Designing a minibinder for phosphoglycerate mutase

The target is the 2,3-diphosphoglycerate-dependent phosphoglycerate mutase from Pseudomonadota.

Target sequence: MSKDSDMTRTRWWWVRHAPVVGHGGRIYGQDDVPCDVSDTDSFAALARALPEGAVWVTSHLSRTTDTANAIKAAGLNGARPIVEETLAEQHFGDWQDLSWDELRATKGERYETFWRRPADERPPGGESFADVIGRTTETVRRLTGDHGGRDIIAVTHGGTIRAAVAYALDLDPARALTVKVDNLSITQIDHYAEQRFKGVGGHWRVAGINLPPI

Starting binder sequence: DDDDDDDDDDDESDEKRFLRRIIRFLRRILKVIRKVLEELDDEMEIMRLFGGGSGSSDSDEEQKIAHKIKEYLDKIQAFLMKILRRAEKALAAA

This is the structural model for those sequences.
């Protein structure tokens, strides 16, 4: 094996699922809600922009598998996805299926406490965003190790993608919440197996955040 | 600059041509609605992250209006998606 393998690059292509429908703007979190795959132009563009021969990963929530299937139907052949429940959206516990307006009106103090520290606070029965970073980091490390040198297309959620960026850049969790991640956007994060430059640190290069599929 | 190639009407039934036009129209409307919903979501997220939990009464009123508009648009989107699916099924059967 050549020493040139020291520059092994694993490319992550994070795609946020298509927009949800029929949920009235309520907090869906890990509720299994349908998505809108009718934007055939965007799916054709995704199929052209994403690499062939990639490892495919989704969460267990149907909006991610339906989005992945729509990309494949638009002309990007790919293997059956690895389903990773640890890449699911933040669980909002008792707040799932409530609107933010309902929360402000009925749980004002708890709502205000949450938004004072939105990365650290856990809705009752739910997770914090910091919890999402923890589980996303573990899974990203494992899959990067398992699929070194490959392209990985991960069709997941806004919170999960923010968590991956937080891990890659060692961001404070609250800072990562300010990263914009639109539906059907591509976020490109590259892993280099060899850390050749002491003092630079890390293995990650962020090649793009929230890129439109055009 | 959508390149709709409707010039070739002689090769299809009138029903198929009509259904294709309806489907394109529904997809265009849904695209506009989706963009508005995304912009409303973004504005409300900005308010939550940067506006604080105890915003002014004017900010609270704006958020209530935005939530209501979003709720109506989500209902319209769901309805148009149902019609689109029926039109697509009819086209496949024709």
């Amino acid at each position: 094996m050549s020493k040139d393998s020291d520059m092994t690059r694993t490319r992550w292509w994070w795609v946020r699922h298509a927009p949800v429908v029929g949920h009235g703007g309520r907090i869906y979190g890990q509720d299994d809600v349908p998505c809108d795959v009718s934007d055939t132009d965007s799916f054709a563009a995704l199929a052209r922009a994403l690499p062939e021969g990639a490892v495919w990963v989704t969460s267990h929530l149907s909006r991610t598998t339906d989005t992945a299937n729509a990309i494949k139907a638009a002309g990007l052949n790919g293997a059956r996805p690895i389903v990773e429940e640890t890449l699911a959206e933040q669980h909002f516990g008792d707040w799932q299926d409530l609107s933010w307006d309902e929360l402000r009106a009925t749980k004002g103090e708890r709502y205000e406490t949450f938004w004072r520290r939105p990365a650290d606070e856990r809705p009752p029965g739910g997770e914090s965003f910091a919890d999402v970073i923890g589980r996303t980091t573990e899974t990203v490390r494992r899959l990067t190790g398992d699929h070194g040198g490959r392209d990985i297309i991960a069709v997941t959620h806004g919170g999960t993608i923010r968590a991956a960026v937080a891990y890659a850049l060692d961001l404070d969790p609250a800072r990562a919440l300010t990263v914009k991640v639109d539906n059907l956007s591509i976020t490109q994060i590259d892993h280099y197996a060899e850390q050749r430059f002491k003092g630079v640190g890390g293995h990650w290069r962020v090649a793009g955040i929230n890129l439109p599929p055009i | 600059d959508d390149d709709d190639d409707d010039d070739d009407d002689d090769d299809e039934s009138d029903e198929k041509r009509f259904l294709r036009r309806i489907i394109r129209f529904l997809r265009r409307i849904l695209k506009v609605i989706r963009k508005v919903l995304e912009e409303l979501d973004d504005e409300m997220e900005i308010m939550r992250l940067f506006g604080g939990g105890s915003g002014s009464s004017d900010s609270d009123e704006e958020q209530k209006i935005a939530h209501k508009i979003k709720e109506y648009l989500d209902k319209i989107q769901a309805f148009l998606m149902k019609i689109l699916r029926r039109a697509e099924k009819a086209l496949a059967a024709a």

All structures and binding outcomes here are computed predictions, and none has been measured in an experiment.

1. Is the G53K mutant predicted to gain or lose affinity relative to its parent, the starting binder? Neither. Position 53 lies in the loop between the binder's two helices, where neither glycine nor lysine keeps a lasting contact with the target. The added positive charge seems to find no partner, and glycine stays.

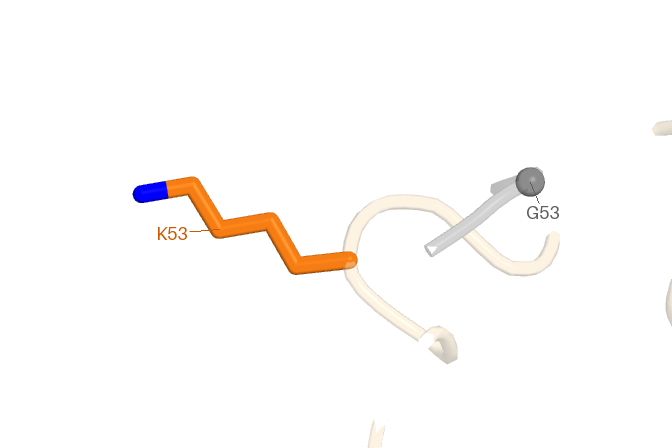
G53K, with the old binder laid onto the new pose and no target residue near enough to draw; close-ups show the old side chain in gray, the new in orange and target residues in blue. Throughout, dashed lines are the polar contacts of just the one model drawn; only those that persist from model to model count as bonds in the text.

2. What is L84Q likely to do to predicted binding? Likely diminish it. The leucine, in binder helix 2, only grazes target S38, and glutamine makes no stable contact. Elsewhere, binder R34 loses its salt bridge and packing with target D39, and binder D74 stops resting against target G24. The leucine may help hold the binder's shape, which a polar side chain could do less well. It stays.

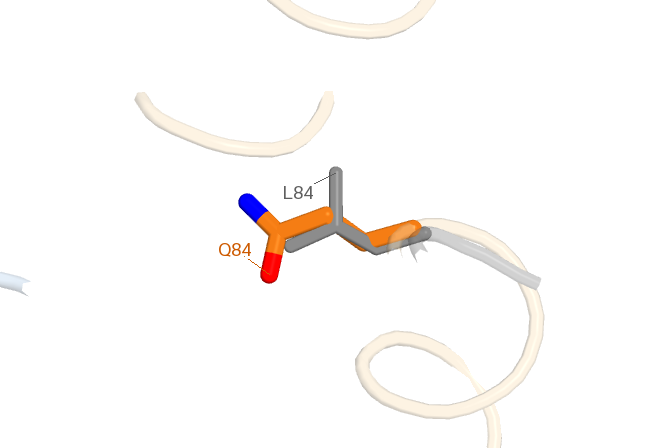
L84Q, with the old binder laid onto the new pose and no target residue within drawing range.

3. Is the modelled effect of Q63K on affinity positive, negative or null? Essentially null. This helix 2 glutamine brushes target R104 and Y111, while lysine holds on to neither, and binder R27 picks up a contact with target T40. These small shifts apparently matter little, and the parent is unchanged.

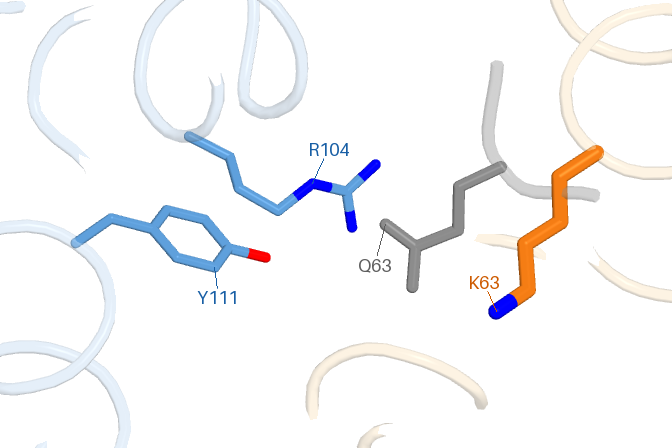
Q63K beside target R104 and Y111.

4. Does L49D raise or lower the expected affinity? It lowers it sharply. The leucine in binder helix 1 nestles against target W115 and L177, both hydrophobic. With aspartate, the model cannot place the binder with confidence, so there are no new contacts to read. A charge would plausibly pay heavily for giving up water against this greasy patch. The mutation is dropped.

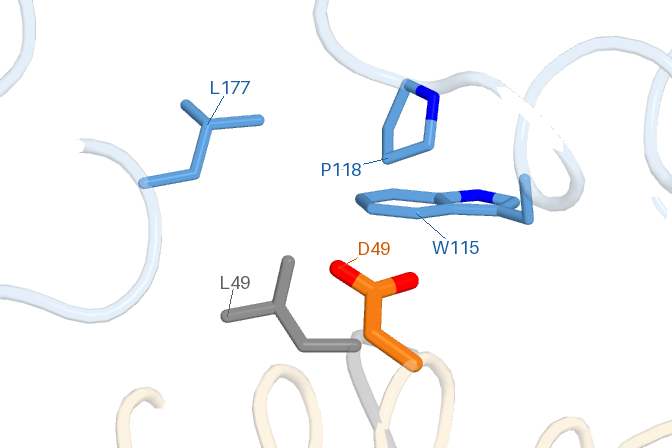
L49D laid onto the earlier design's pose, with target W115, P118 and L177.

5. What should R48Y do to binding, by prediction? Likely nothing. In binder helix 1, arginine lies against target W100 and W115, and tyrosine does the same, although neighboring binder L49 loses contact with target W115. Arginine's flat tip and tyrosine's ring can both sit against a tryptophan, which may explain the even trade. The parent keeps arginine.

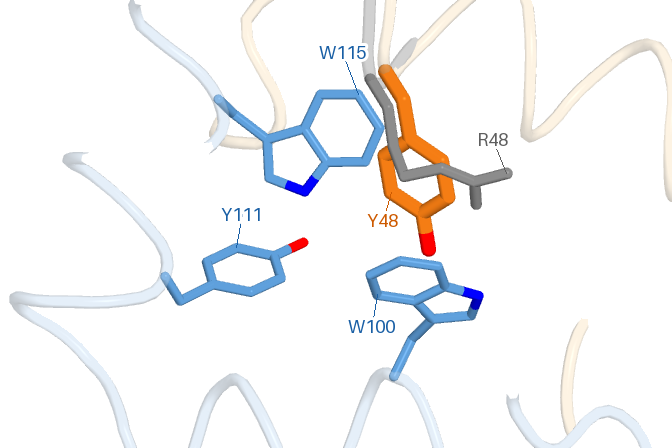
R48Y among target W100, Y111 and W115.

6. Is the computed effect of L49F positive, negative or null? Negative. Phenylalanine meets the same target residues as leucine, W115 and L177, and binder M81 gains a contact with target V21, so the contacts do not explain the decline. Taken with the larger predicted loss for aspartate, it suggests that the site wants a hydrophobic side chain and that leucine fits better than a bulky ring. Leucine remains.

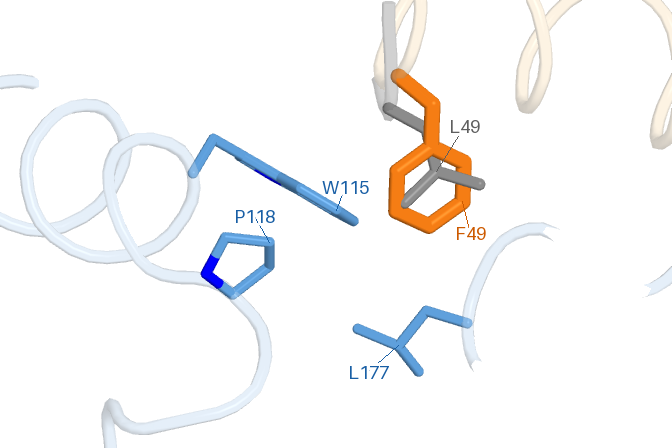
L49F next to target W115, P118 and L177.

7. Would the D42I mutant be expected to gain or lose affinity against the parent? It loses a great deal. The aspartate, in binder helix 1, makes only slight contact with target K180, yet with isoleucine no reliable binding arrangement emerges. Aspartate may complement the lysine's positive charge even without a lasting salt bridge, whereas isoleucine offers this charged loop nothing polar. The mutant is set aside.

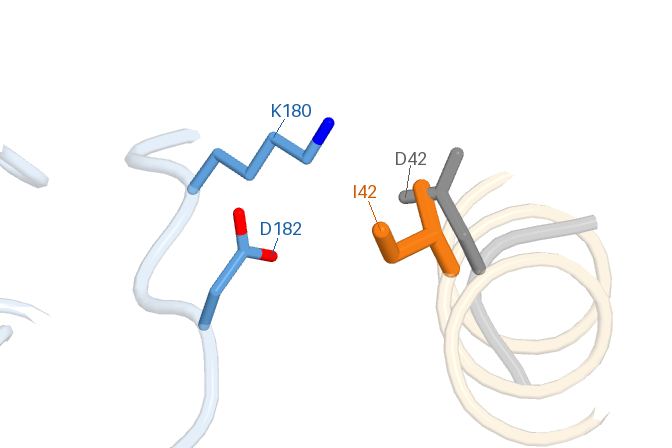
D42I near target K180 and D182.

8. How is E38I likely to affect modelled binding? It likely diminishes it. The binder's helix 1 glutamate skims target P19 and N183, and isoleucine keeps no regular contact. Such light contacts explain little, but a hydrophobic side chain with nothing to cover may be a liability, and isoleucine's branching also suits a helix less well. Glutamate is retained.

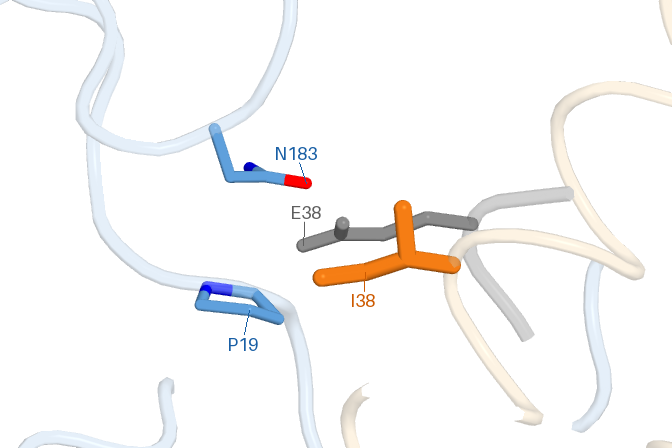
E38I with target P19 and N183.

9. Is the predicted effect of R34Y on affinity positive, negative or null? Negative. From binder helix 1, arginine rests against target P19 and D39 and forms salt bridges with target D36 and D39. Tyrosine touches target P19 and D36, hydrogen bonding to the latter, while binder K31 takes over the bridge to target D39. Binder Q77 also loses its hydrogen bond to target D36, and binder M81 its contact with target S38. A neutral ring seems a poor substitute for one positive group serving two aspartates, so arginine stays.

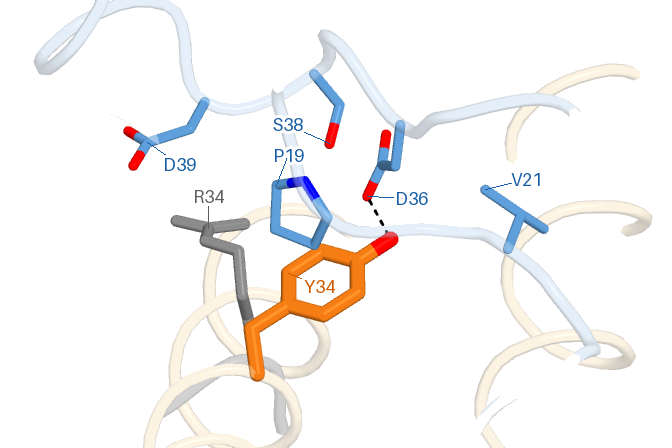
R34Y amid target P19, V21, D36, S38 and D39.

10. Does D42Q gain or lose affinity in the prediction? It loses affinity. Where the binder's aspartate only grazes target K180, glutamine leans against it and hydrogen bonds to both it and target D182. Binder K70 gains a hydrogen bond to the backbone of target G24, while binder D74 loses its packing there. The extra bonds do not account for the result. Both replacements at position 42 remove a negative charge, which may be what matters, with polar glutamine softening the loss compared with isoleucine. Aspartate is kept.

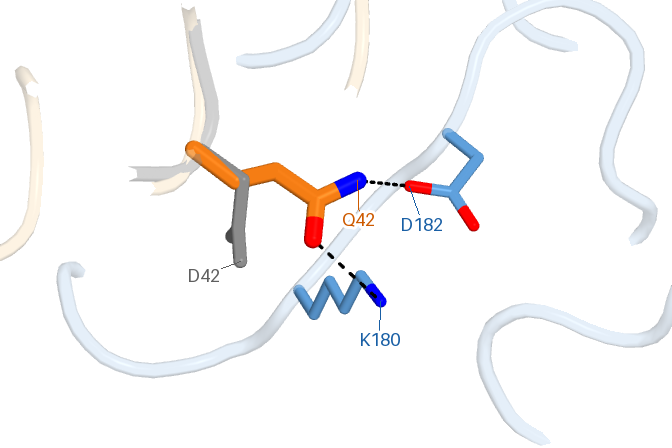
D42Q alongside target K180 and D182.

11. What is M81L likely to do to computed binding? Likely enhance it. Methionine in binder helix 2 lies against target D36 and S38. Leucine keeps the first contact and trades the polar serine for hydrophobic target V21, while binder R34 lets go of target P19. A less flexible side chain meeting a nonpolar partner could explain the gain. This mutant becomes the parent.

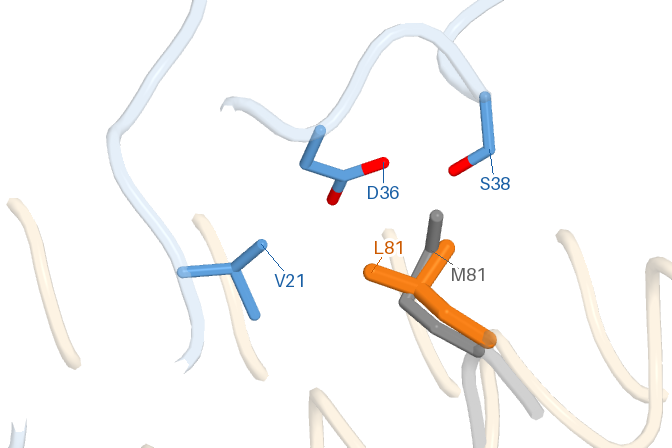
M81L facing target V21, D36 and S38.

12. On the M81L parent, is the expected effect of R48E positive, negative or null? Negative. The binder's arginine lies against target W100 and W115. Glutamate forms a salt bridge with target R104 and hydrogen bonds with target Y111 and W115, but of the two tryptophans it touches only W115. Since tyrosine reaches both with no predicted penalty, covering the pair seems to be worth more than these polar links. Arginine stays.

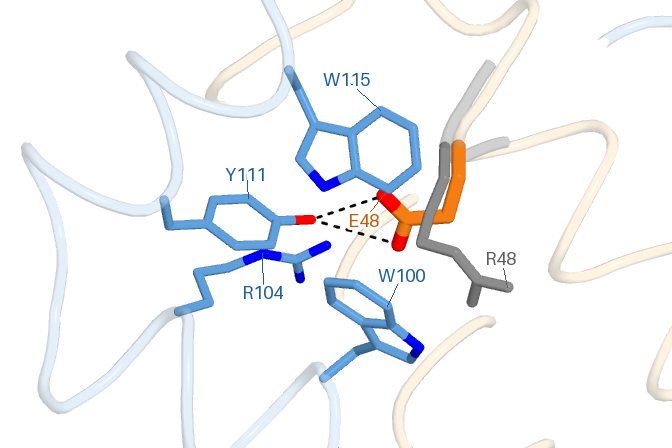
R48E surrounded by target W100, R104, Y111 and W115.

13. Is the Q77H mutant modelled to gain or lose affinity relative to the parent? It gains affinity. Glutamine in binder helix 2 touches target V21 and hydrogen bonds to target D36. Histidine keeps that bond and settles against the aspartate instead of the valine, and binder R27 gains a hydrogen bond to the backbone of target S38. A rigid ring that both bonds and packs may suit the aspartate better, with binder L81 still covering the valine. M81L+Q77H is now the parent.

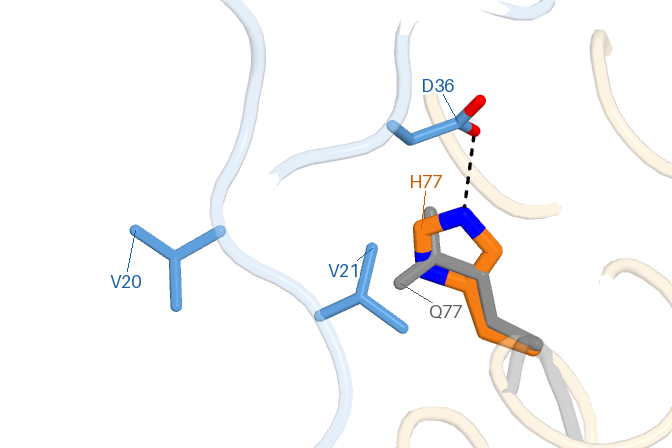
Q77H close to target V20, V21 and D36.

14. What is G52A expected to do to binding? Likely nothing. This glycine in the binder's loop has no lasting contact with the target, and alanine just reaches target W115. One methyl group probably covers too little of the ring to matter, and the mutation is not carried forward.

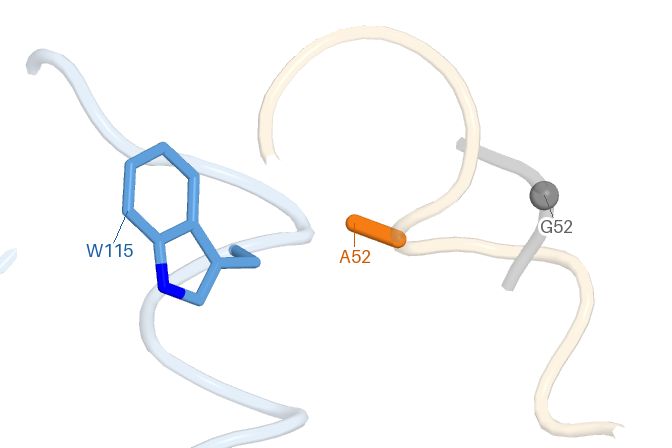
G52A near target W115, with the old binder laid onto the new pose.

15. Is the effect of E38Q on predicted affinity positive, negative or null? About null. In this parent, the binder's glutamate sits near another negative charge, target D182. Glutamine removes that pairing, rests against the aspartate and hydrogen bonds to the backbone of target N183, yet these contacts bring no evident benefit. Alongside the earlier isoleucine result, this suggests that polarity matters more here than charge. Glutamate remains.

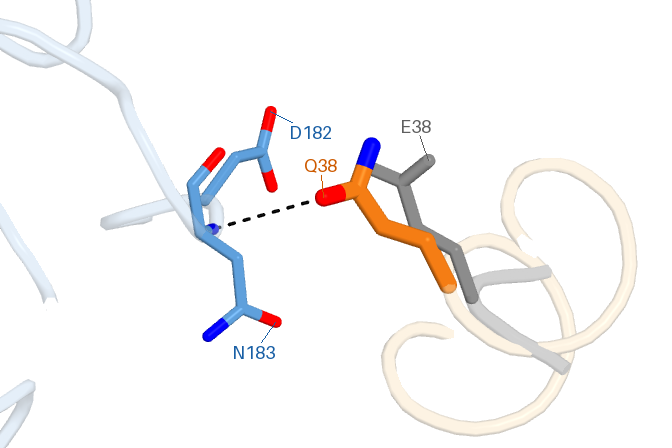
E38Q beside target D182 and N183.

16. Does the model have E88Q gaining or losing affinity? Neither. Glutamate and glutamine at this position in binder helix 2 both lack a sustained contact with the target. Binder R27 loses its hydrogen bond to the backbone of target S38, which hints that this bond contributes little. The parent stands.

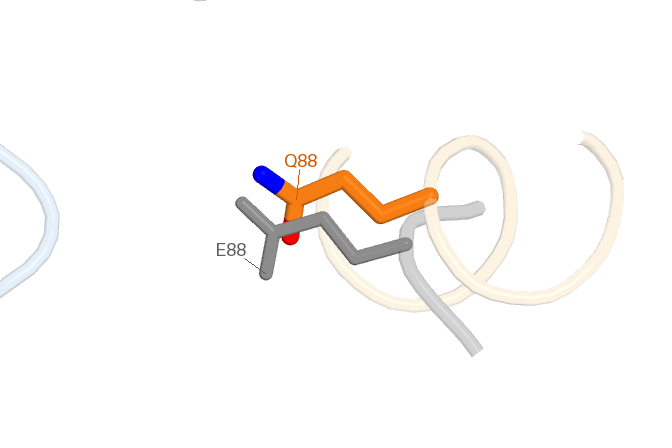
E88Q, with no target residue close enough to be shown.

The best design overall is M81L+Q77H, which has a confidently modelled interface and is predicted to bind far better than the starting binder.

Final binder sequence: DDDDDDDDDDDESDEKRFLRRIIRFLRRILKVIRKVLEELDDEMEIMRLFGGGSGSSDSDEEQKIAHKIKEYLDKIHAFLLKILRRAEKALAAA

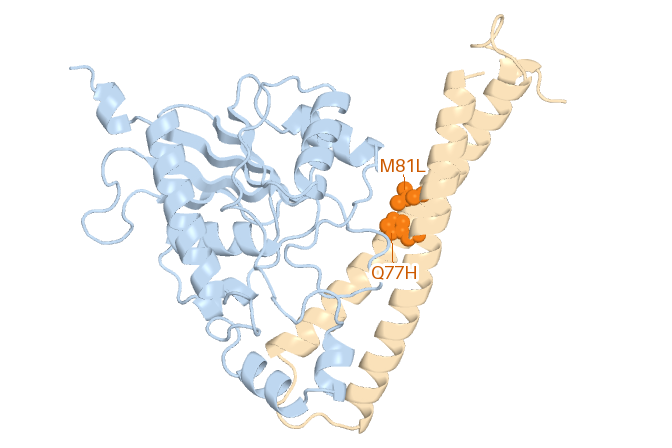
The whole final complex, with the target in pale blue, the binder in pale orange and the side chains that differ from the start as orange spheres.

What does this target want from a binder? Around target V21, D36 and D39, the predictions favor a positive arginine at binder position 34 to bridge the aspartates, histidine at 77 to bond and pack with D36, and leucine at 81 to reach the valine. At target W100 and W115, they favor a broad side chain at binder position 48, arginine or tyrosine, with leucine at 49. They also prefer the binder's aspartate at 42, leucine at 84 and a polar residue at 38, although these make little direct contact.

The modelled interface further includes salt bridges from binder E45 and D60 to target R162 and R104, hydrogen bonds from binder D74 to the backbone of target G22, H23 and G24, and binder F50 against target T178. No mutation tests these. Binder positions 52, 53, 63 and 88 tolerate the changes tried.

The predictions argue most strongly against aspartate at binder position 49 and isoleucine at 42. They also disfavor an aromatic ring at 34 or 49, glutamate at 48, isoleucine at 38 and glutamine at 42 or 84. Extra hydrogen bonds are no guarantee of better predicted binding when they come at the cost of a useful charge or of packing against the target's tryptophans.